# Fitting a helical minibinder to a 2-hydroxyacyl-CoA dehydratase

How do you cover an oily patch of protein when its border is charged? Nonpolar side chains favor close-fitting company, while charged groups need water or polar partners. This was the problem posed by a helical surface on a Bacteroidota 2-hydroxyacyl-CoA dehydratase, or possibly one domain of it.

Target sequence: MIKSDGRSYKKELRSLLNKINQNFNKDAYWDDFRRIFEEINQDFFHQLQLINPGLSATDIKFISLIKLNMNTPDISALLGVSIDSLRVSRYRLRKKLKLEQGASLTAFIQSL

Starting binder, two helices and 69 residues: SPSSSSASVDELLEEASAYAAELPRALFVKMAEQAVETGRGSERLLRRLLRKARKYGDEIAEQVREELQ

In silico complex, binder last:
């Protein structure tokens, strides 16, 4: 049952989620994530460097979330980008990682 | 001034706070799963992951309350 009060707070909820996404880009949060991720996946970033030393910090973050097998809605919410923007990012990343046409980006990242 | 749906609003805000706090927890839960899979799931590492999940979940919940007061 959709309530009129619930619909009137939709804008406030979206504004709240935007504020949260801005704060998820705090250096401390992502620094903690990266440090622990590196402890668990020590060779992972070295392998990425060998494939393409030009991967940006944003590329590395996105690849890391894919390595964790996070679903697309959670990645979208955590990074504060639309699902359509993630599709563009996946296409660009396939090229940066030199994947052959038809190869799965997720399967490749999971194999590292 | 007239208080309308304030109890209903409070319930929605609590749900939003809880939902917002779940996202940093989910990230650290996924890392815990990966640590176990790679053989790096020591009790010390898993407790550290839990502490980080709690820390950032609490920070987000507080920001939600501050933004919506």
């Amino acid at each position: 049952m959709i309530k009129s009060d619930g619909r009137s707070y939709k804008k406030e909820l979206r504004s709240l989620l935007n504020k949260i996404n801005q704060n998820f880009n705090k250096d401390a949060y992502w620094d903690d994530f990266r440090r622990i991720f590196e402890e668990i996946n020590q060779d992972f970033f070295h392998q990425l460097q060998l494939i393409n030393p030009g991967l940006s910090a944003t590329d590395i973050k996105f690849i890391s979330l894919i390595k964790l097998n996070m679903n697309t809605p959670d990645i979208s919410a955590l990074l504060g980008v639309s699902i359509d923007s993630l599709r563009v990012s996946r296409y660009r990343l396939r090229k940066k990682l030199k994947l052959e046409q038809g190869a799965s980006l997720t399967a490749f990242i999971q194999s590292l | 001034s007239p208080s309308s749906s304030s109890a209903s609003v409070d319930e929605l805000l609590e749900e939003a706070s809880a939902y917002a706090a779940e996202l940093p927890r989910a990230l650290f839960v996924k890392m815990a799963e990966q640590a176990v899979e790679t053989g790096r799931g020591s009790e010390r590492l898993l407790r550290r992951l839990l502490r980080k999940a709690r820390k950032y979940g609490d920070e987000i919940a507080e920001q939600v309350r501050e933004e919506l007061q």

All structures and changes in binding were computed, not measured. Each mutant carried two replacements in the binder and was compared with the baseline, the best design up to that point.

## L13R and K30R

Following L13R and K30R, predicted binding was enhanced. Binder Lys30 had only grazed the target's Leu68, Asn69 and Met70, whereas Arg30 settled against Met70. Position 13 had no steady contact either way, so Arg30 was the likelier contributor, though it was not tested alone. Both replacements entered the baseline.

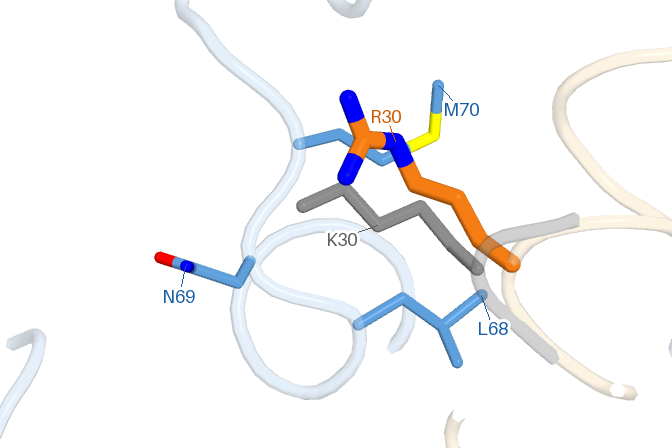
K30R beside target Leu68, Asn69 and Met70, with the old side chain gray, the new one orange and target residues blue. Each close-up shows one of several predicted models, with close polar atoms joined by dashes; the text counts only contacts that most of the models share.

## S4E and Y56D

Per the model, S4E with Y56D probably lowered affinity sharply. Binder Tyr56 had packed against target Phe24, Tyr29 and Asp32 and hydrogen-bonded to Asp32 and the Ala28 backbone. Asp56 merely brushed Tyr29, and its negative charge seemed a poor match for Asp32. Position 4 hardly met the target.

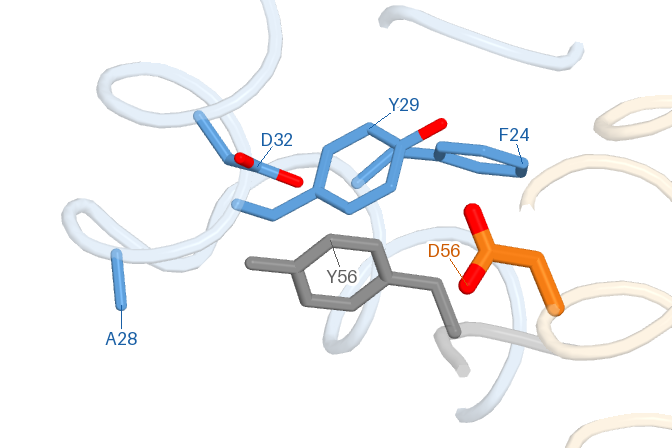
Y56D with target Phe24, Ala28, Tyr29 and Asp32.

## R48E and L49F

The predicted effect of R48E and L49F was strongly unfavorable. Reversing the charge at binder position 48 traded a salt bridge to target Glu39 for one to Arg35. Both positions still touched target Ile36, but binder Leu45 lost target Ile40. The bulkier Phe49 may have disturbed the fit, though the contacts did not explain so large a drop.

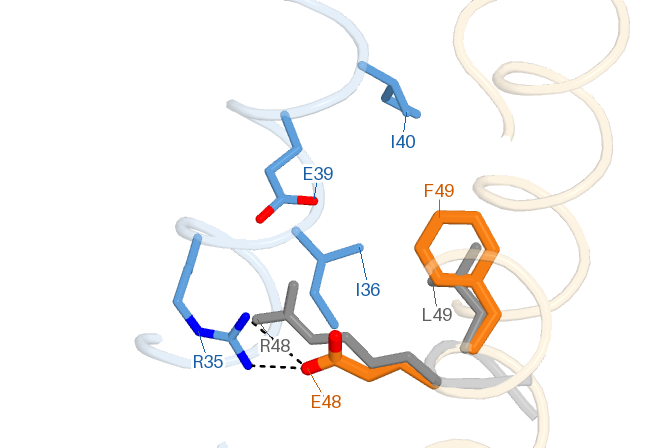
R48E and L49F with target Arg35, Ile36, Glu39 and Ile40.

## K52R and E67Q

For K52R and E67Q, the predicted outcome was a loss of affinity. Binder Arg52 kept lysine's salt bridge to target Asp32 and also reached Ile36. Gln67, however, gave up glutamate's contact with target Leu16 and hydrogen bond to Asn23, while binder Ile60 lost target Ile20. Those losses may have outweighed the gain.

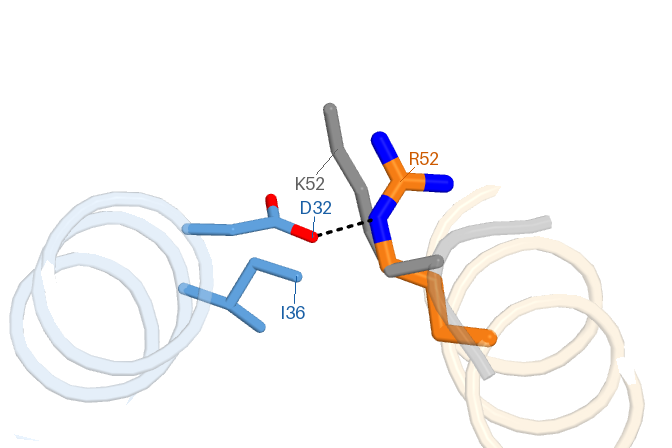
K52R with target Asp32 and Ile36.

## R30F and L68V

After R30F and L68V, predicted binding was greatly reduced, and no reliable bound arrangement emerged. Binder Arg30 had rested on target Met70, and binder Leu68 on target Leu16. Either the rigid ring or the shorter valine could have been responsible.

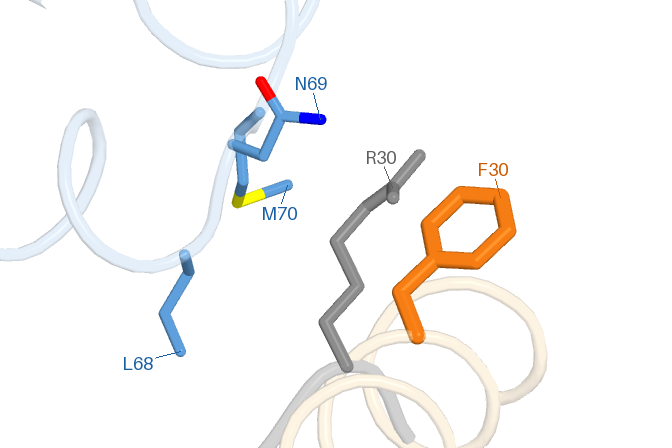
R30F laid onto the baseline's pose, with target Leu68, Asn69 and Met70.

## M31E and E67F

The model suggested that M31E with E67F cut affinity severely, and it could not place the binder with confidence. Binder Met31 had nestled among target Phe33, Ile36, Phe37 and Leu68, where burying a carboxylate would probably be costly. Phe67 also could not supply glutamate's hydrogen bond to target Asn23.

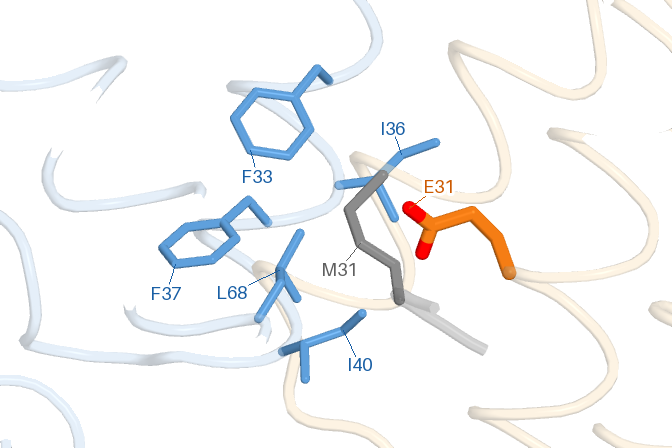
M31E laid onto the baseline's pose, with target Phe33, Ile36, Phe37, Ile40 and Leu68.

## Y19W and M31W

Y19W and M31W were very unfavorable for predicted binding, again leaving the complex uncertain. Tryptophan is largely nonpolar, but may have been too big and stiff for the hollow that flexible Met31 filled. Binder Tyr19, which had touched target Leu17, grew too, so the cause was not isolated.

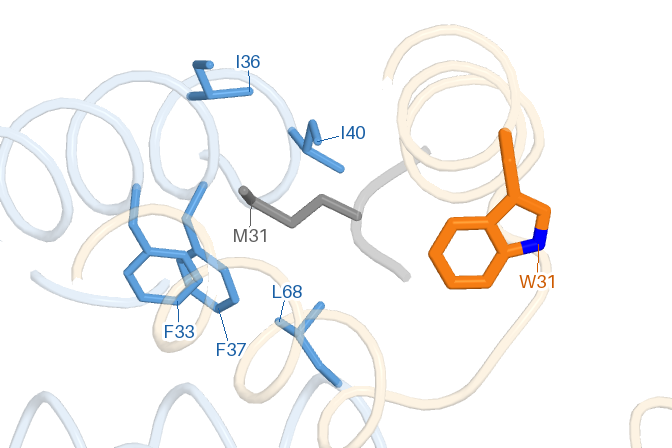
M31W laid onto the baseline's pose, with target Phe33, Ile36, Phe37, Ile40 and Leu68.

## L23F and L27P

The prediction for L23F and L27P was a gain of affinity. Binder Phe23 kept leucine's contact with target Ala77 and exchanged Asp74 and Leu78 for Leu17. Pro27 kept target Phe33 and Leu65, exchanging Tyr29 and Trp30 for Met70 and Leu78. Proline usually strains a helix, but its compact ring may have suited this nonpolar cluster. Both were carried forward.

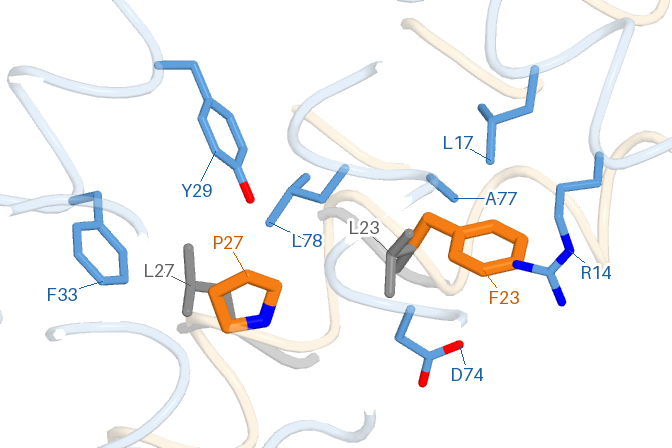
L27P and L23F with target Leu17, Tyr29, Phe33, Asp74, Ala77 and Leu78.

## L12A and Y19A

With L12A and Y19A, predicted binding was essentially unaltered. The binder's new alanines lost contact with target Tyr9 and Leu13, respectively, while binder Glu67 gained a salt bridge to target Lys19. The lost contacts were apparently dispensable or compensated, and the baseline stayed.

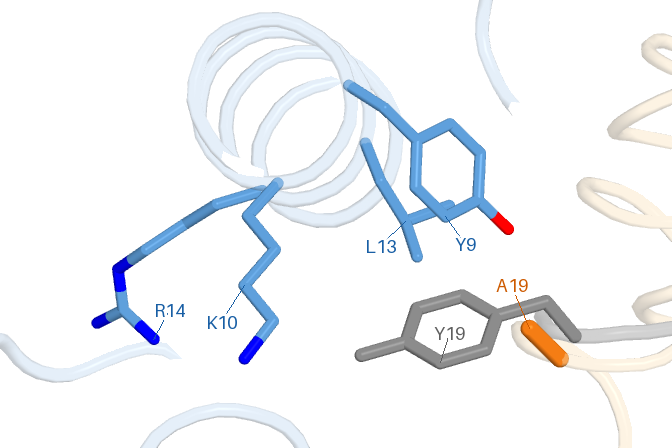
Y19A with target Tyr9, Lys10, Leu13 and Arg14.

## F23M and P24M

According to the model, F23M with P24M probably boosted affinity. Binder Met23 left target Leu17 and Ala77 for Ile20, Asp74 and Leu78. Met24 preserved proline's packing and backbone hydrogen bond with target Tyr29, and added Ile20, Asn23 and Phe24. Binder Tyr19 and Ala20 also met Ile20, suggesting a snugger fit around that target residue. Both methionines joined the baseline.

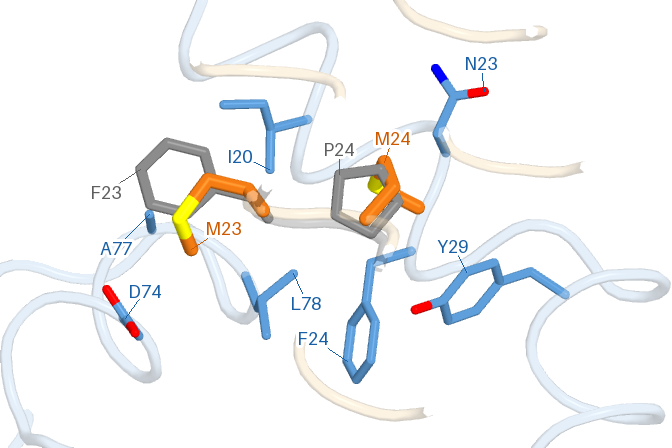
F23M and P24M with target Ile20, Asn23, Phe24, Tyr29, Asp74, Ala77 and Leu78.

## L12F and M23I

The computed effect of L12F and M23I was roughly neutral. Binder Ile23 touched the same target residues as methionine, so a branched aliphatic chain seemed acceptable there. Phe12 reached target Tyr9 and Glu12, where leucine had only skimmed Tyr9, but binder Met24 lost target Phe24. Neither was kept.

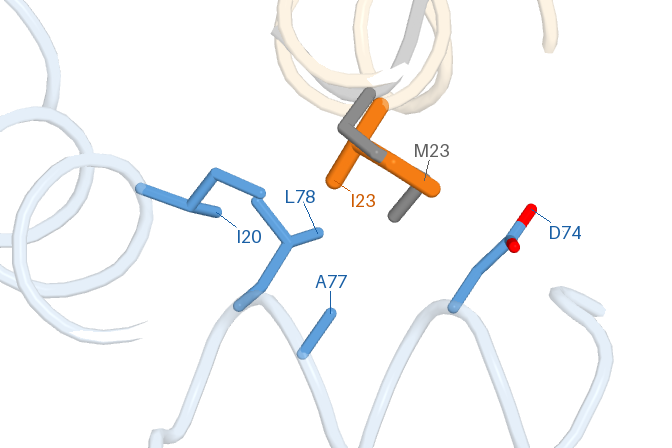
M23I with target Ile20, Asp74, Ala77 and Leu78.

## P27R and V64F

For P27R and V64F, the predicted result was a large loss of affinity, with no dependable pose. Arginine brought length and charge to where binder Pro27 had fitted against target Phe33, Met70 and Leu78. Phenylalanine added bulk where binder Val64 had met target Leu16. Either could have crowded the interface.

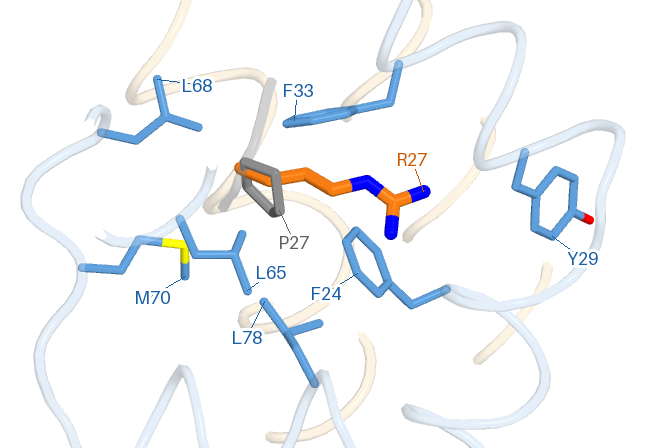
P27R laid onto the baseline's pose, with target Phe24, Tyr29, Phe33, Leu65, Leu68, Met70 and Leu78.

## L12Y and L49M

Following L12Y and L49M, modelled binding barely changed. Binder Tyr12 found target Ile2 and Glu12, another peripheral gain without evident benefit. Met49 kept target Ile36 and added Ile40, but binder Leu45 lost Ile40, perhaps making an even trade. The baseline stood.

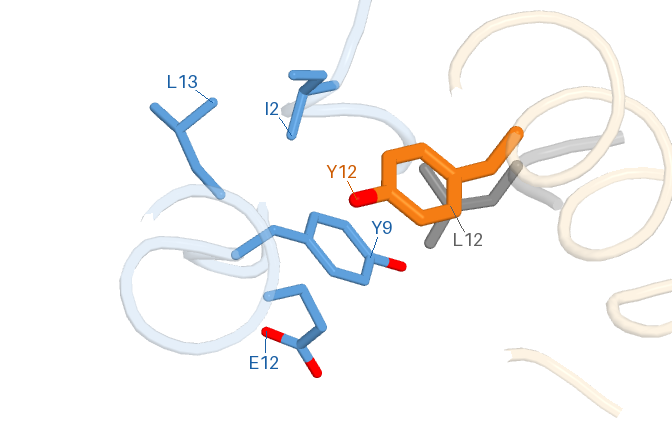
L12Y with target Ile2, Tyr9, Glu12 and Leu13.

## L49I and Y56W

Per the model, L49I with Y56W probably left affinity about the same. Binder Ile49 still touched target Ile36. Trp56 lost tyrosine's hydrogen bond to the target's Ala28 backbone, but kept the one to Asp32 and lay against Lys26, Ala28 and Tyr29. Another aromatic hydrogen-bond donor thus seemed adequate, though neither replacement was adopted.

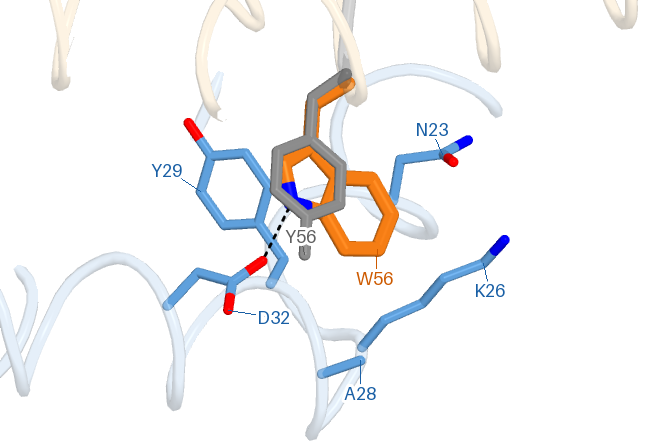
Y56W with target Asn23, Lys26, Ala28, Tyr29 and Asp32.

## Y56M and Q63M

Y56M and Q63M were unfavorable for predicted binding. Binder Met56 still packed against target Tyr29 and Asp32, but lost both of tyrosine's hydrogen bonds. Met63 lost glutamine's hydrogen bond to target Asn23 and made only glancing contacts. Nonpolar packing alone appeared insufficient along this polar edge.

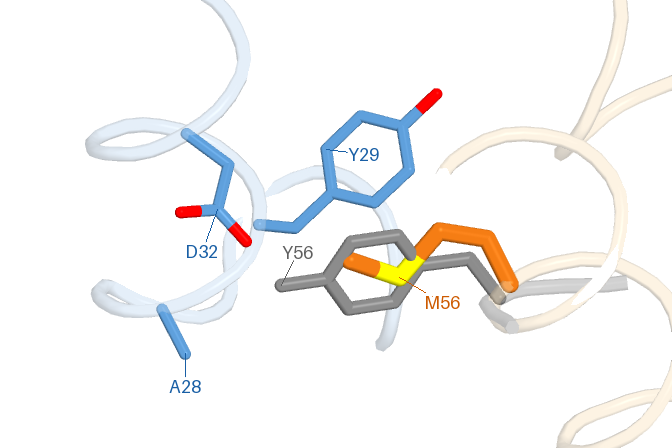
Y56M with target Ala28, Tyr29 and Asp32.

## A20S and Q34Y

The predicted outcome of A20S and Q34Y was no real change in affinity. Binder Ser20 touched target Ile20 as alanine had. Tyr34 kept glutamine's contact with target Ile40 and hydrogen bond to Asn41, and gained packing against Phe37, Lys67 and Leu68. Losing the hydrogen bond to the Lys67 backbone may have offset that gain. Neither was retained.

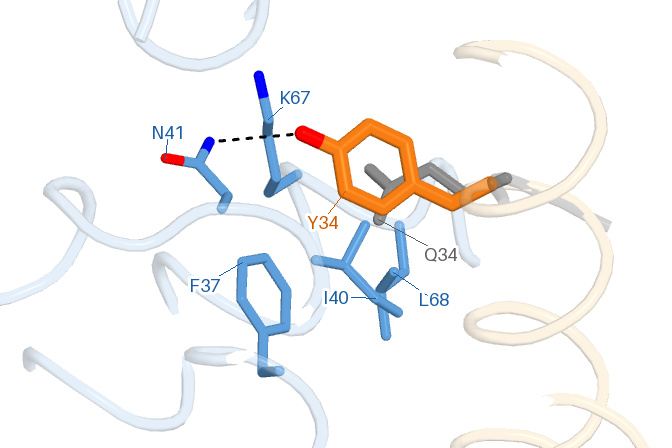
Q34Y with target Phe37, Ile40, Asn41, Lys67 and Leu68.

## What this target wants

The best design was the mutant made with F23M and P24M. Relative to the start, it carried L13R, L23M, P24M, L27P and K30R, and it had far better predicted binding and a confidently modelled interface.

Final sequence: SPSSSSASVDELREEASAYAAEMMRAPFVRMAEQAVETGRGSERLLRRLLRKARKYGDEIAEQVREELQ

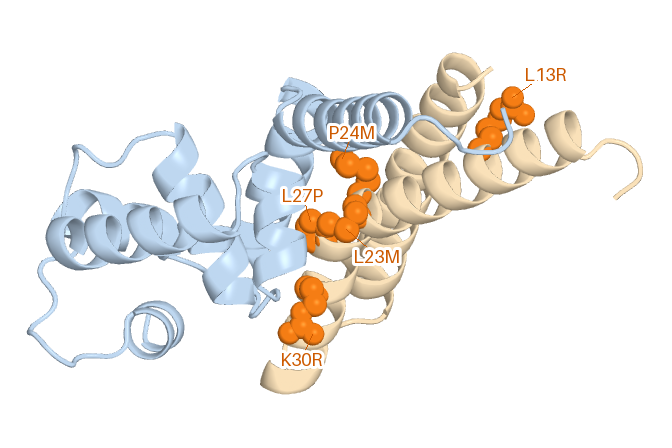
The final complex, with the target pale blue, the binder pale orange and side chains that differ from the start as orange spheres.

The predictions favored well-fitted nonpolar side chains on the binder's first helix: methionine or isoleucine at 23 and methionine at 24 around target Ile20, compact proline at 27 against Phe33, Met70 and Leu78, and methionine at 31 among Phe33, Ile36 and Phe37. On the second helix, leucine, isoleucine or methionine at 49 covered target Ile36.

At the rim, they favored polar partners. Binder position 56 suited an aromatic donor to target Asp32, and position 34 a side chain able to hydrogen-bond to Asn41. The best design also paired binder Arg30 with the target's Leu68 backbone, Arg48 with Glu39, Lys52 with Asp32, Gln63 with Asn23 and Glu67 with Lys19.

Because replacements came in pairs, the warnings remained inferences. The predictions argued against charge or much extra bulk at binder positions 27 and 31, and against stripping hydrogen bonds from 56, 63 and 67. Adding contacts at position 12 brought no evident reward.